Target, an Arm DNA-binding domain-containing protein from Bacteroidales: MERKRFSVLFFIKRSKLLKNGEAPVRVRVTYDRLYVELQLKRSVKVPLWSQEKEKSTGKDRNSVELNHYIDALRVKFYQIYQDLELEGKIISARAIVNRYQGKDETFKTLYNVFKEHNDNCRKLIGTDYTDITVRRYDNCLKYLMELVKRDYKVDDMGLNLIIGKGEEAV

Starting design, a 64-residue minibinder: MKIKLYDAKTEELLAELESDDYFEGIMFLIRALEYYSKRQKNPERIEIEDNGKPYRFILTPKNQ

Predicted starting complex, target first:
């Protein structure tokens, strides 16, 4: 039985040094072997960076502030992961990053796009729609999701929004 | 509502619909996905524009 794996990795981009000669710091949020990377607005002198410890080894002000930021961000991502798990929501690296960035209310699946429409129609039964019409819409959506699962072997098309190579969040 | 189906490997546009009726959109997806499920085409990338808000969905097989 495969275990789902949530991890947060901090690293530097040695190939894209800034004008001051420092490397930008990035974070990679991984869930179930898919990941999203964030560009942090932080940098560090390359010789000070410890990839093993995922932090700066320096004692200068920038290093102290960077390490505090890294610690706080790691805690935040784990808290978001736990929150999504307790809420029973679909978990992915994109969903975790979306929650962190305050964008999760715009996250949609194929099912949710049509379900929201059907729910809005249901509120208008008696004025714009009949009960029979809305039930027909619900049955069609159910059939669509069963077809996708049966013929394409996926539960919901929006469940895998993240491509197997890295994404950068802006 | 605008819906476009693409072959995820070749990026060929396989089918498209523009309609203000979400029911027509559901039926379009059902018909197109049933049609292509038995073909050499793979409509694994679906783009939907709903009220000017674009969404992109990619079918990804479960672990095999």
């Amino acid at each position: 039985m495969e275990r789902k794996r949530f991890s947060v990795l901090f690293f530097i981009k040695r190939s894209k040094l800034l004008k001051n000669g420092e490397a930008p710091v990035r974070v990679r949020v991984t869930y179930d072997r898919l990941y999203v990377e964030l560009q942090l607005k932080r940098s560090v002198k390359v010789p000070l960076w410890s990839q093993e410890k995922e932090k700066s080894t320096g004692k200068d002000r920038n290093s102290v502030e960077l390490n505090h930021y890294i610690d706080a961000l790691r805690v935040k991502f784990y808290q978001i992961y736990q929150d999504l798990e307790l809420e029973g929501k679909i978990i992915s690296a994109r969903a975790i990053v979306n929650r962190y960035q305050g964008k999760d209310e715009t996250f949609k699946t194929l099912y949710n796009v049509f379900k929201e429409h059907n729910d809005n129609c249901r509120k208008l039964i008696g004025t714009d729609y009949t009960d029979i019409t809305v039930r027909r819409y619900d049955n069609c959506l159910k059939y669509l999701m069963e077809l996708v699962k049966r013929d394409y072997k996926v539960d919901d098309m929006g469940l895998n929004l993240i491509i197997g190579k890295g994404e950068e969040a802006v | 509502m605008k819906i476009k189906l693409y072959d995820a490997k070749t990026e060929e546009l396989l089918a498209e619909l523009e309609s203000d009726d979400y029911f027509e959109g559901i039926m379009f997806l059902i018909r197109a996905l049933e049609y292509y499920s038995k073909r050499q085409k793979n409509p694994e990338r679906i783009e939907i524009e709903d009220n000017g808000k674009p969404y992109r969905f990619i079918l990804t097989p479960k672990n095999q």

The site is a mostly helical surface of the target, where F114, C140, L144 and L147 lie between H117 at one end and the loop residue Y152 at the other. The binder covers it with helix 1 and residues from strands 1, 3 and 4. All structures and outcomes here are computed predictions, plausible but untested by experiment.

Trial 1. The predicted effect of I26M on target engagement is neutral relative to the starting design, which remains the running best. In helix 1, methionine keeps isoleucine's contacts with target F114 and C140 and exchanges L144 for L141, apparently an even trade.

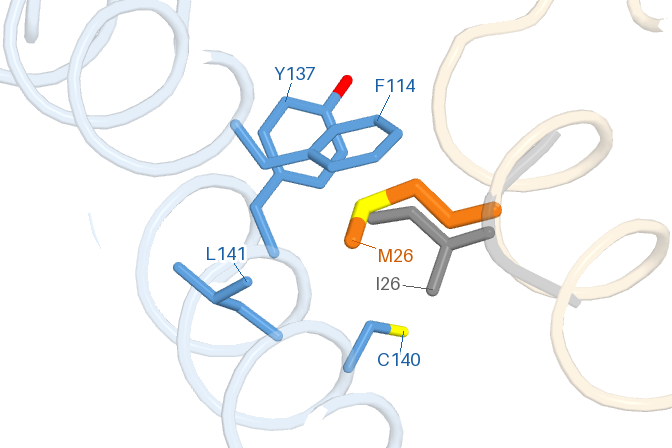
I26M with target F114, Y137, C140 and L141; close-ups show the old side chain in gray, the new one in orange and target residues in blue. The close-ups each come from a single predicted structure, whose polar contacts are dashed; the discussion ignores those that don't recur across predictions.

Trial 2. Carrying M1Q, the binder forms a weaker predicted interaction than the running best. M1 in strand 1 rests on target F114, whereas the variant cannot be placed reliably. A polar amide may be a poor partner for this aromatic ring.

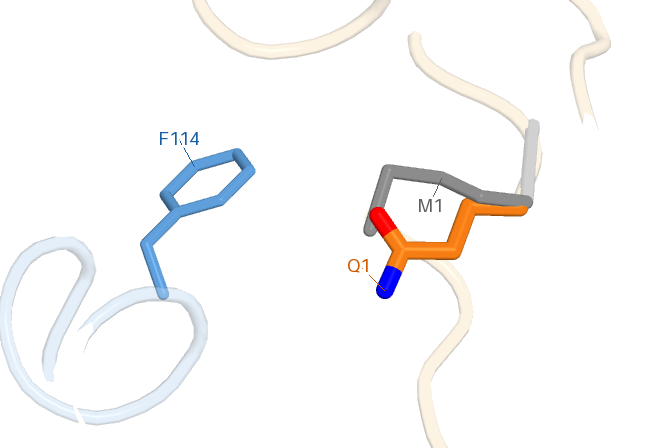
M1Q overlaid on the earlier pose, with target F114.

Trial 3. With I46V, the modelled association is on par with the running best. The shorter strand 3 side chain loses target M157, while binder E34 and S37 gain polar bonds to target R150 and D151, possibly compensating.

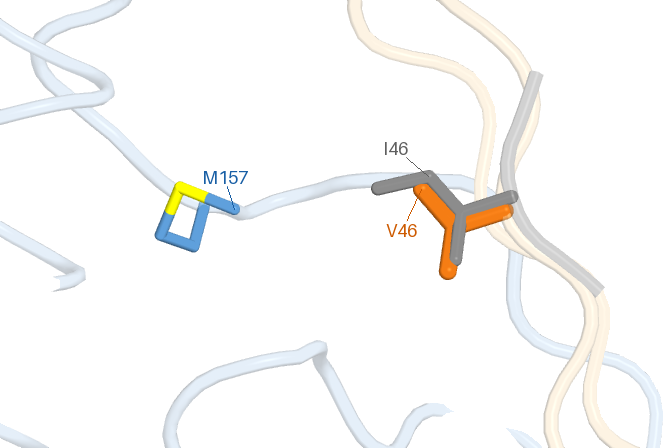
I46V with target M157.

Trial 4. The D50L variant is predicted to bind more tightly and becomes the running best. Aspartate at this strand 3 position makes no lasting contact, whereas leucine lies against target H117, plausibly giving its ring a nonpolar cover. Binder N51 also gains a hydrogen bond to that histidine, and binder E34 and S37 bond to target R150 and D151.

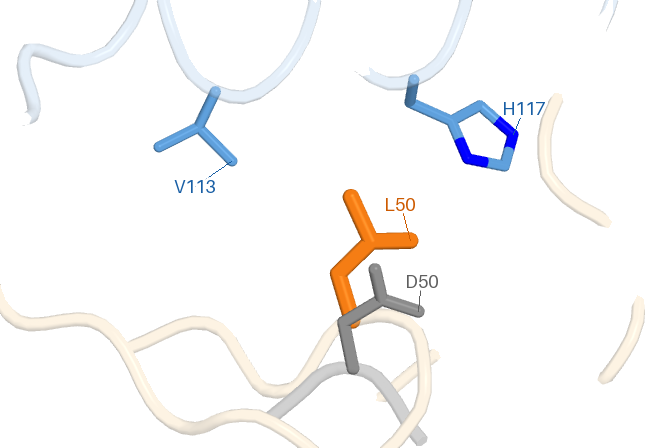
D50L with target V113 and H117.

Trial 5. If the binder takes on N51G, engagement is expected to be preserved, and the running best stands. The loop loses its hydrogen bond to target H117, suggesting that this bond is dispensable.

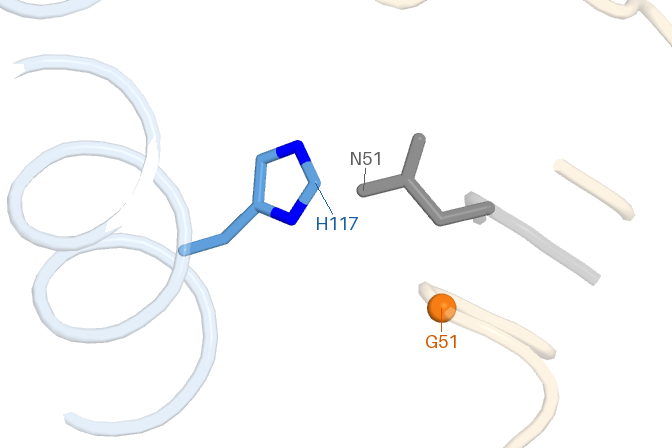
N51G with target H117.

Trial 6. Following L33W, the binder is predicted to bind far less tightly than the running best. L33 in helix 1 sits against target L147 and Y152, with a backbone hydrogen bond to the latter. No reliable binding arrangement emerges for tryptophan, whose indole is probably too bulky for this space.

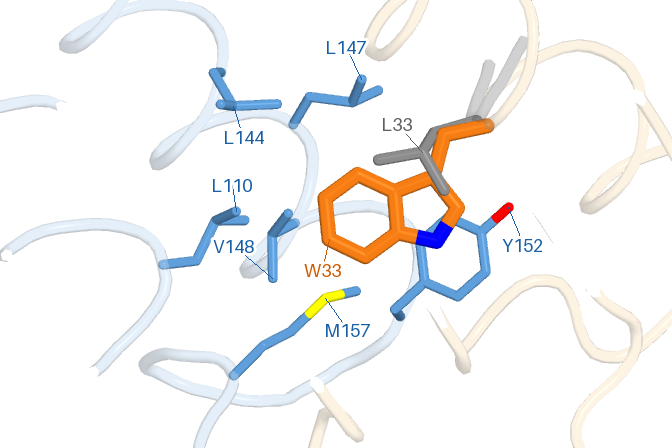
L33W overlaid on the earlier pose, with target L144, L147, V148 and Y152.

Trial 7. I26M, now alongside L50, improves predicted engagement and joins the running best. Isoleucine here touches target F114 and C140; methionine keeps both and adds L141. Its longer, flexible chain now extends the packing where earlier it swapped one leucine for another, which may explain the different outcome.

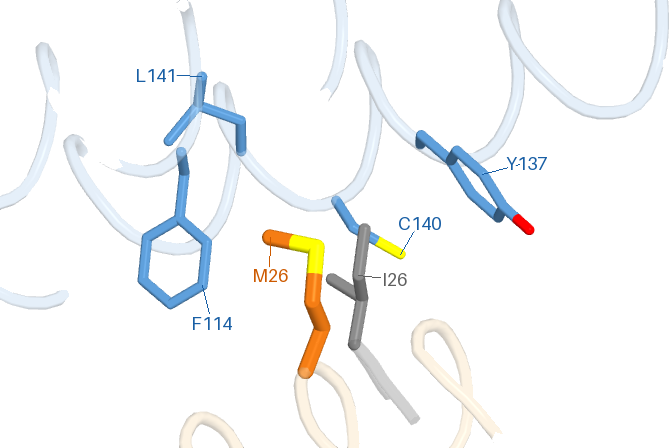
I26M with target F114, Y137, C140 and L141.

Trial 8. Carrying R56T, the binder forms a modelled interaction that matches that of the running best, so arginine stays. R56 in strand 4 only grazes target L159, N160 and I162, and threonine brushes I162 alone, so little seems to be at stake.

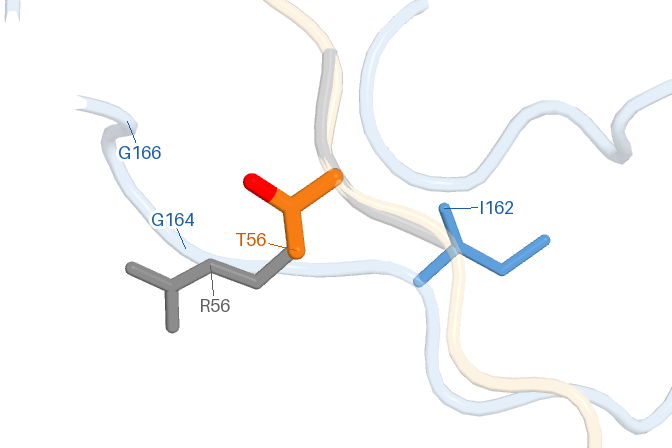
R56T with target I162, G164 and G166.

Trial 9. For the binder carrying Y22P, the computed association is strongly disfavored relative to the running best. Y22 in helix 1 contacts target F114, H117 and Y137 and hydrogen-bonds to N118. Proline retains H117 and Y137 but loses the other two, probably because it lacks tyrosine's reach and hydroxyl.

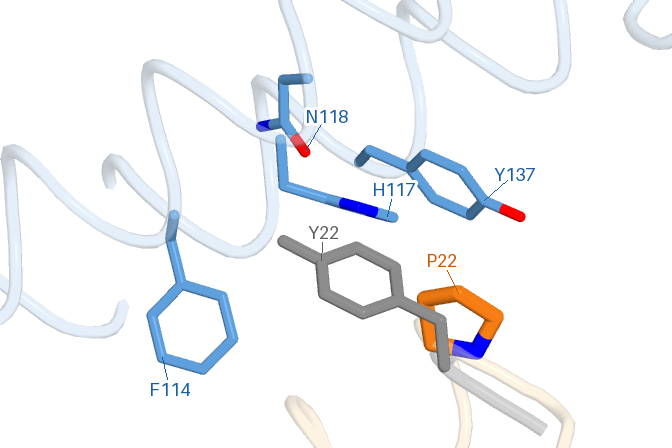
Y22P with target F114, H117, N118 and Y137.

Trial 10. The F57M variant is expected to bind less tightly than the running best. The strand 4 phenylalanine spans target T109, L110, V113, M157 and L159, of which methionine keeps only M157. Helix 1 also loses contacts with target L141, L144 and L147, suggesting that the ring helps seat this design.

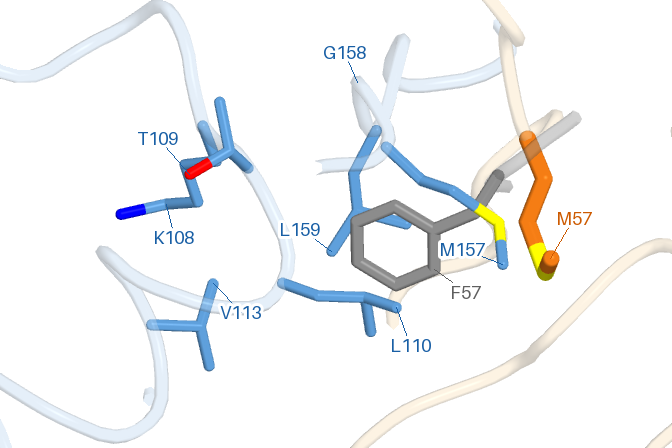
F57M with target T109, L110, V113, M157 and L159.

Trial 11. If the binder takes on L59S, predicted engagement is impaired relative to the running best. Leucine in strand 4 meets target Y152 and M157; serine holds neither, and the binder shifts. A small polar side chain presumably leaves this hydrophobic surface poorly covered.

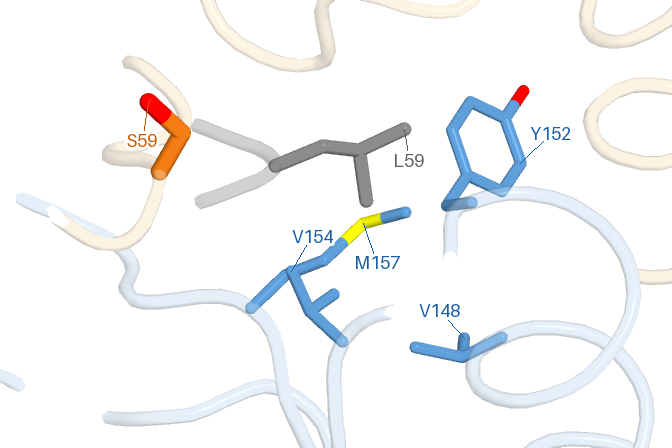
L59S with target V148, Y152, V154 and M157.

Trial 12. Following E44I, the binder is predicted to bind more tightly and becomes the running best. Glutamate in strand 3 has no stable partner on the target, whereas isoleucine lies against target Y152, a likely fit of nonpolar side chain to aromatic ring. Binder P61 replaces P43 against that tyrosine, and binder T60 gains a backbone hydrogen bond with target K153.

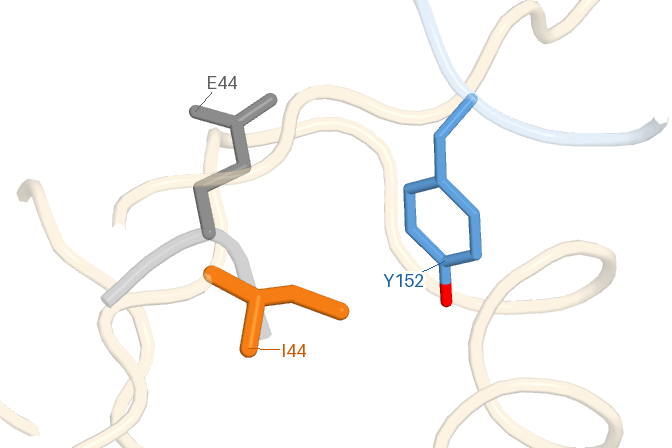
E44I with target Y152.

Trial 13. The effect of F57M, now alongside I44, is predicted engagement comparable to the running best, which keeps F57. Phenylalanine here contacts only target T109 and L110, and methionine contacts T106 and L110. The ring's smaller role in this design may explain why replacement is now tolerated.

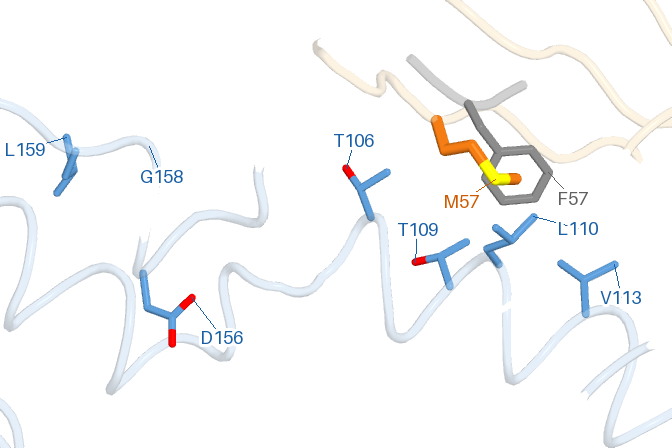
F57M with target T106, T109, L110 and V113.

Trial 14. Carrying I58Y, the binder forms an interaction predicted to match that of the running best, and the mutation is not kept. This strand 4 position loses its contact with target E87 and the binder shifts. The contacts do not explain why this carries no apparent cost.

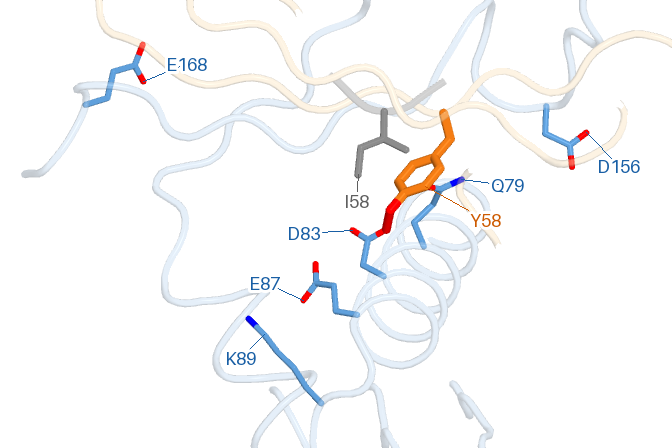
I58Y with target D83, E87 and K89.

Trial 15. With R56F, the modelled association is on par with the running best, which is unchanged. Arginine has no persistent contact here, while phenylalanine reaches target F107 and E167. Packing at this margin seems to add little.

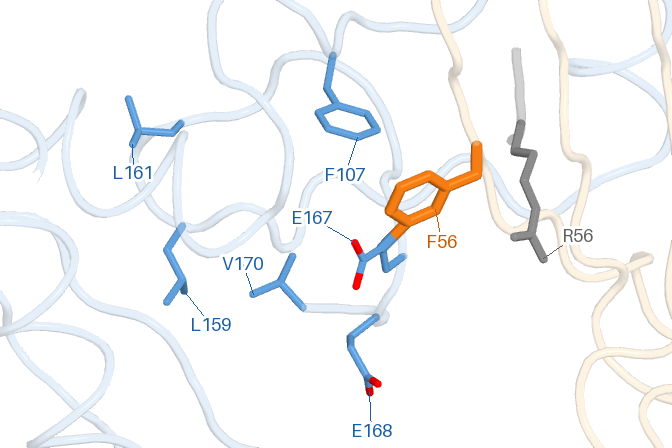
R56F with target F107, L159, L161 and E167.

Trial 16. The E34V variant is expected to bind about as tightly as the running best, so glutamate stays. Valine preserves the helix 1 contact with target L147 but loses the salt bridge to R150. Solvent competes for charged groups, which may make that bridge worth little.

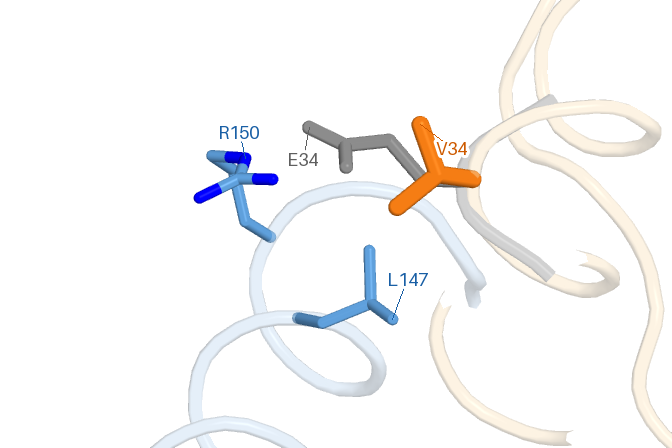
E34V with target L147 and R150.

Trial 17. If the binder takes on Y55F, computed engagement is preserved, leaving the running best in place. Either ring in strand 4 rests on target V113, and phenylalanine also touches I162. The hydroxyl appears unnecessary.

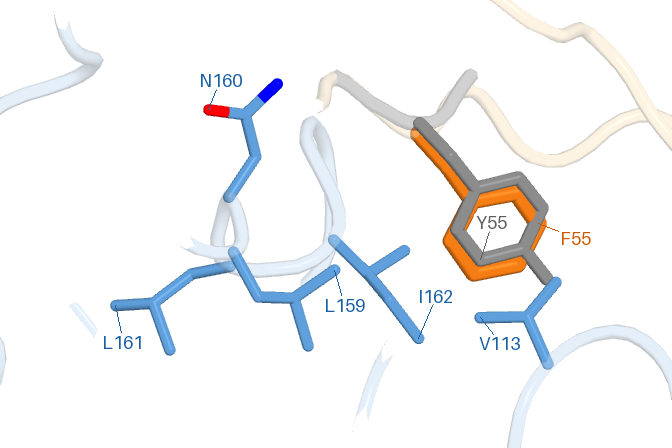
Y55F with target V113 and I162.

Trial 18. Following T60V, the binder is predicted to bind as tightly as the running best, which retains threonine. Both loop residues contact target K153 and share a main-chain hydrogen bond with it, consistent with their similar branched shapes.

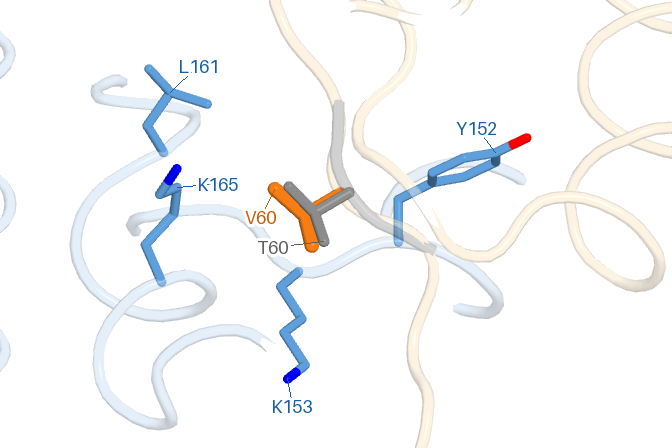
T60V with target Y152 and K153.

Trial 19. The predicted effect of Y22A is greatly reduced engagement relative to the running best. Alanine keeps only target H117, giving up F114, Y137 and the hydrogen bond to N118. Binder F23 and M26 pick up target Y137, but apparently cannot substitute for the missing ring.

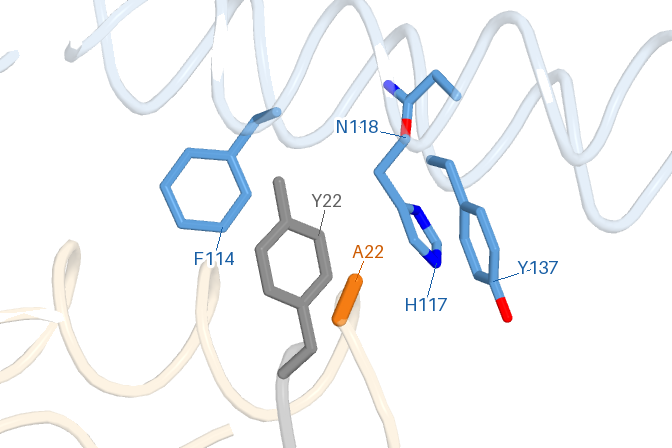
Y22A with target F114, H117, N118 and Y137.

The best design overall carries I26M, E44I and D50L and is predicted to engage the target far better than the starting design.

Final design: MKIKLYDAKTEELLAELESDDYFEGMMFLIRALEYYSKRQKNPIRIEIELNGKPYRFILTPKNQ

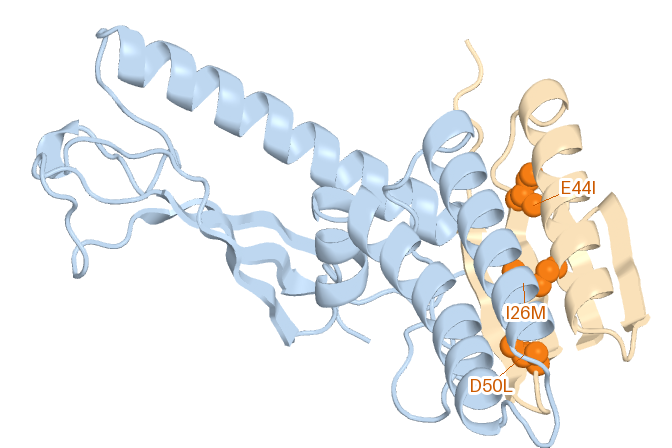
The final complex, with the target in pale blue, the binder in pale orange and the side chains changed by I26M, E44I and D50L as orange spheres.

The predictions favor a binder that covers the target with well-fitted hydrophobic side chains from H117 to Y152. Around target F114 and H117, they favor tyrosine at binder position 22, methionine at 1 and leucine at 50, with methionine at 26 helping once L50 is present. Around target Y152, they favor medium-sized aliphatic residues: binder L33, I44 and L59. Phenylalanine is the safer choice at binder position 57, although methionine is tolerated alongside I44.

Binder positions 34, 46, 51, 55, 56, 58 and 60 accept the substitutions tried without a clear predicted gain or loss. The predictions disfavor removing the aromatic ring at 22, forcing a bulky residue into 33, placing polar side chains at 1 or 59, and leaving acidic residues at 44 and 50, where nonpolar ones can lie against the target's rings.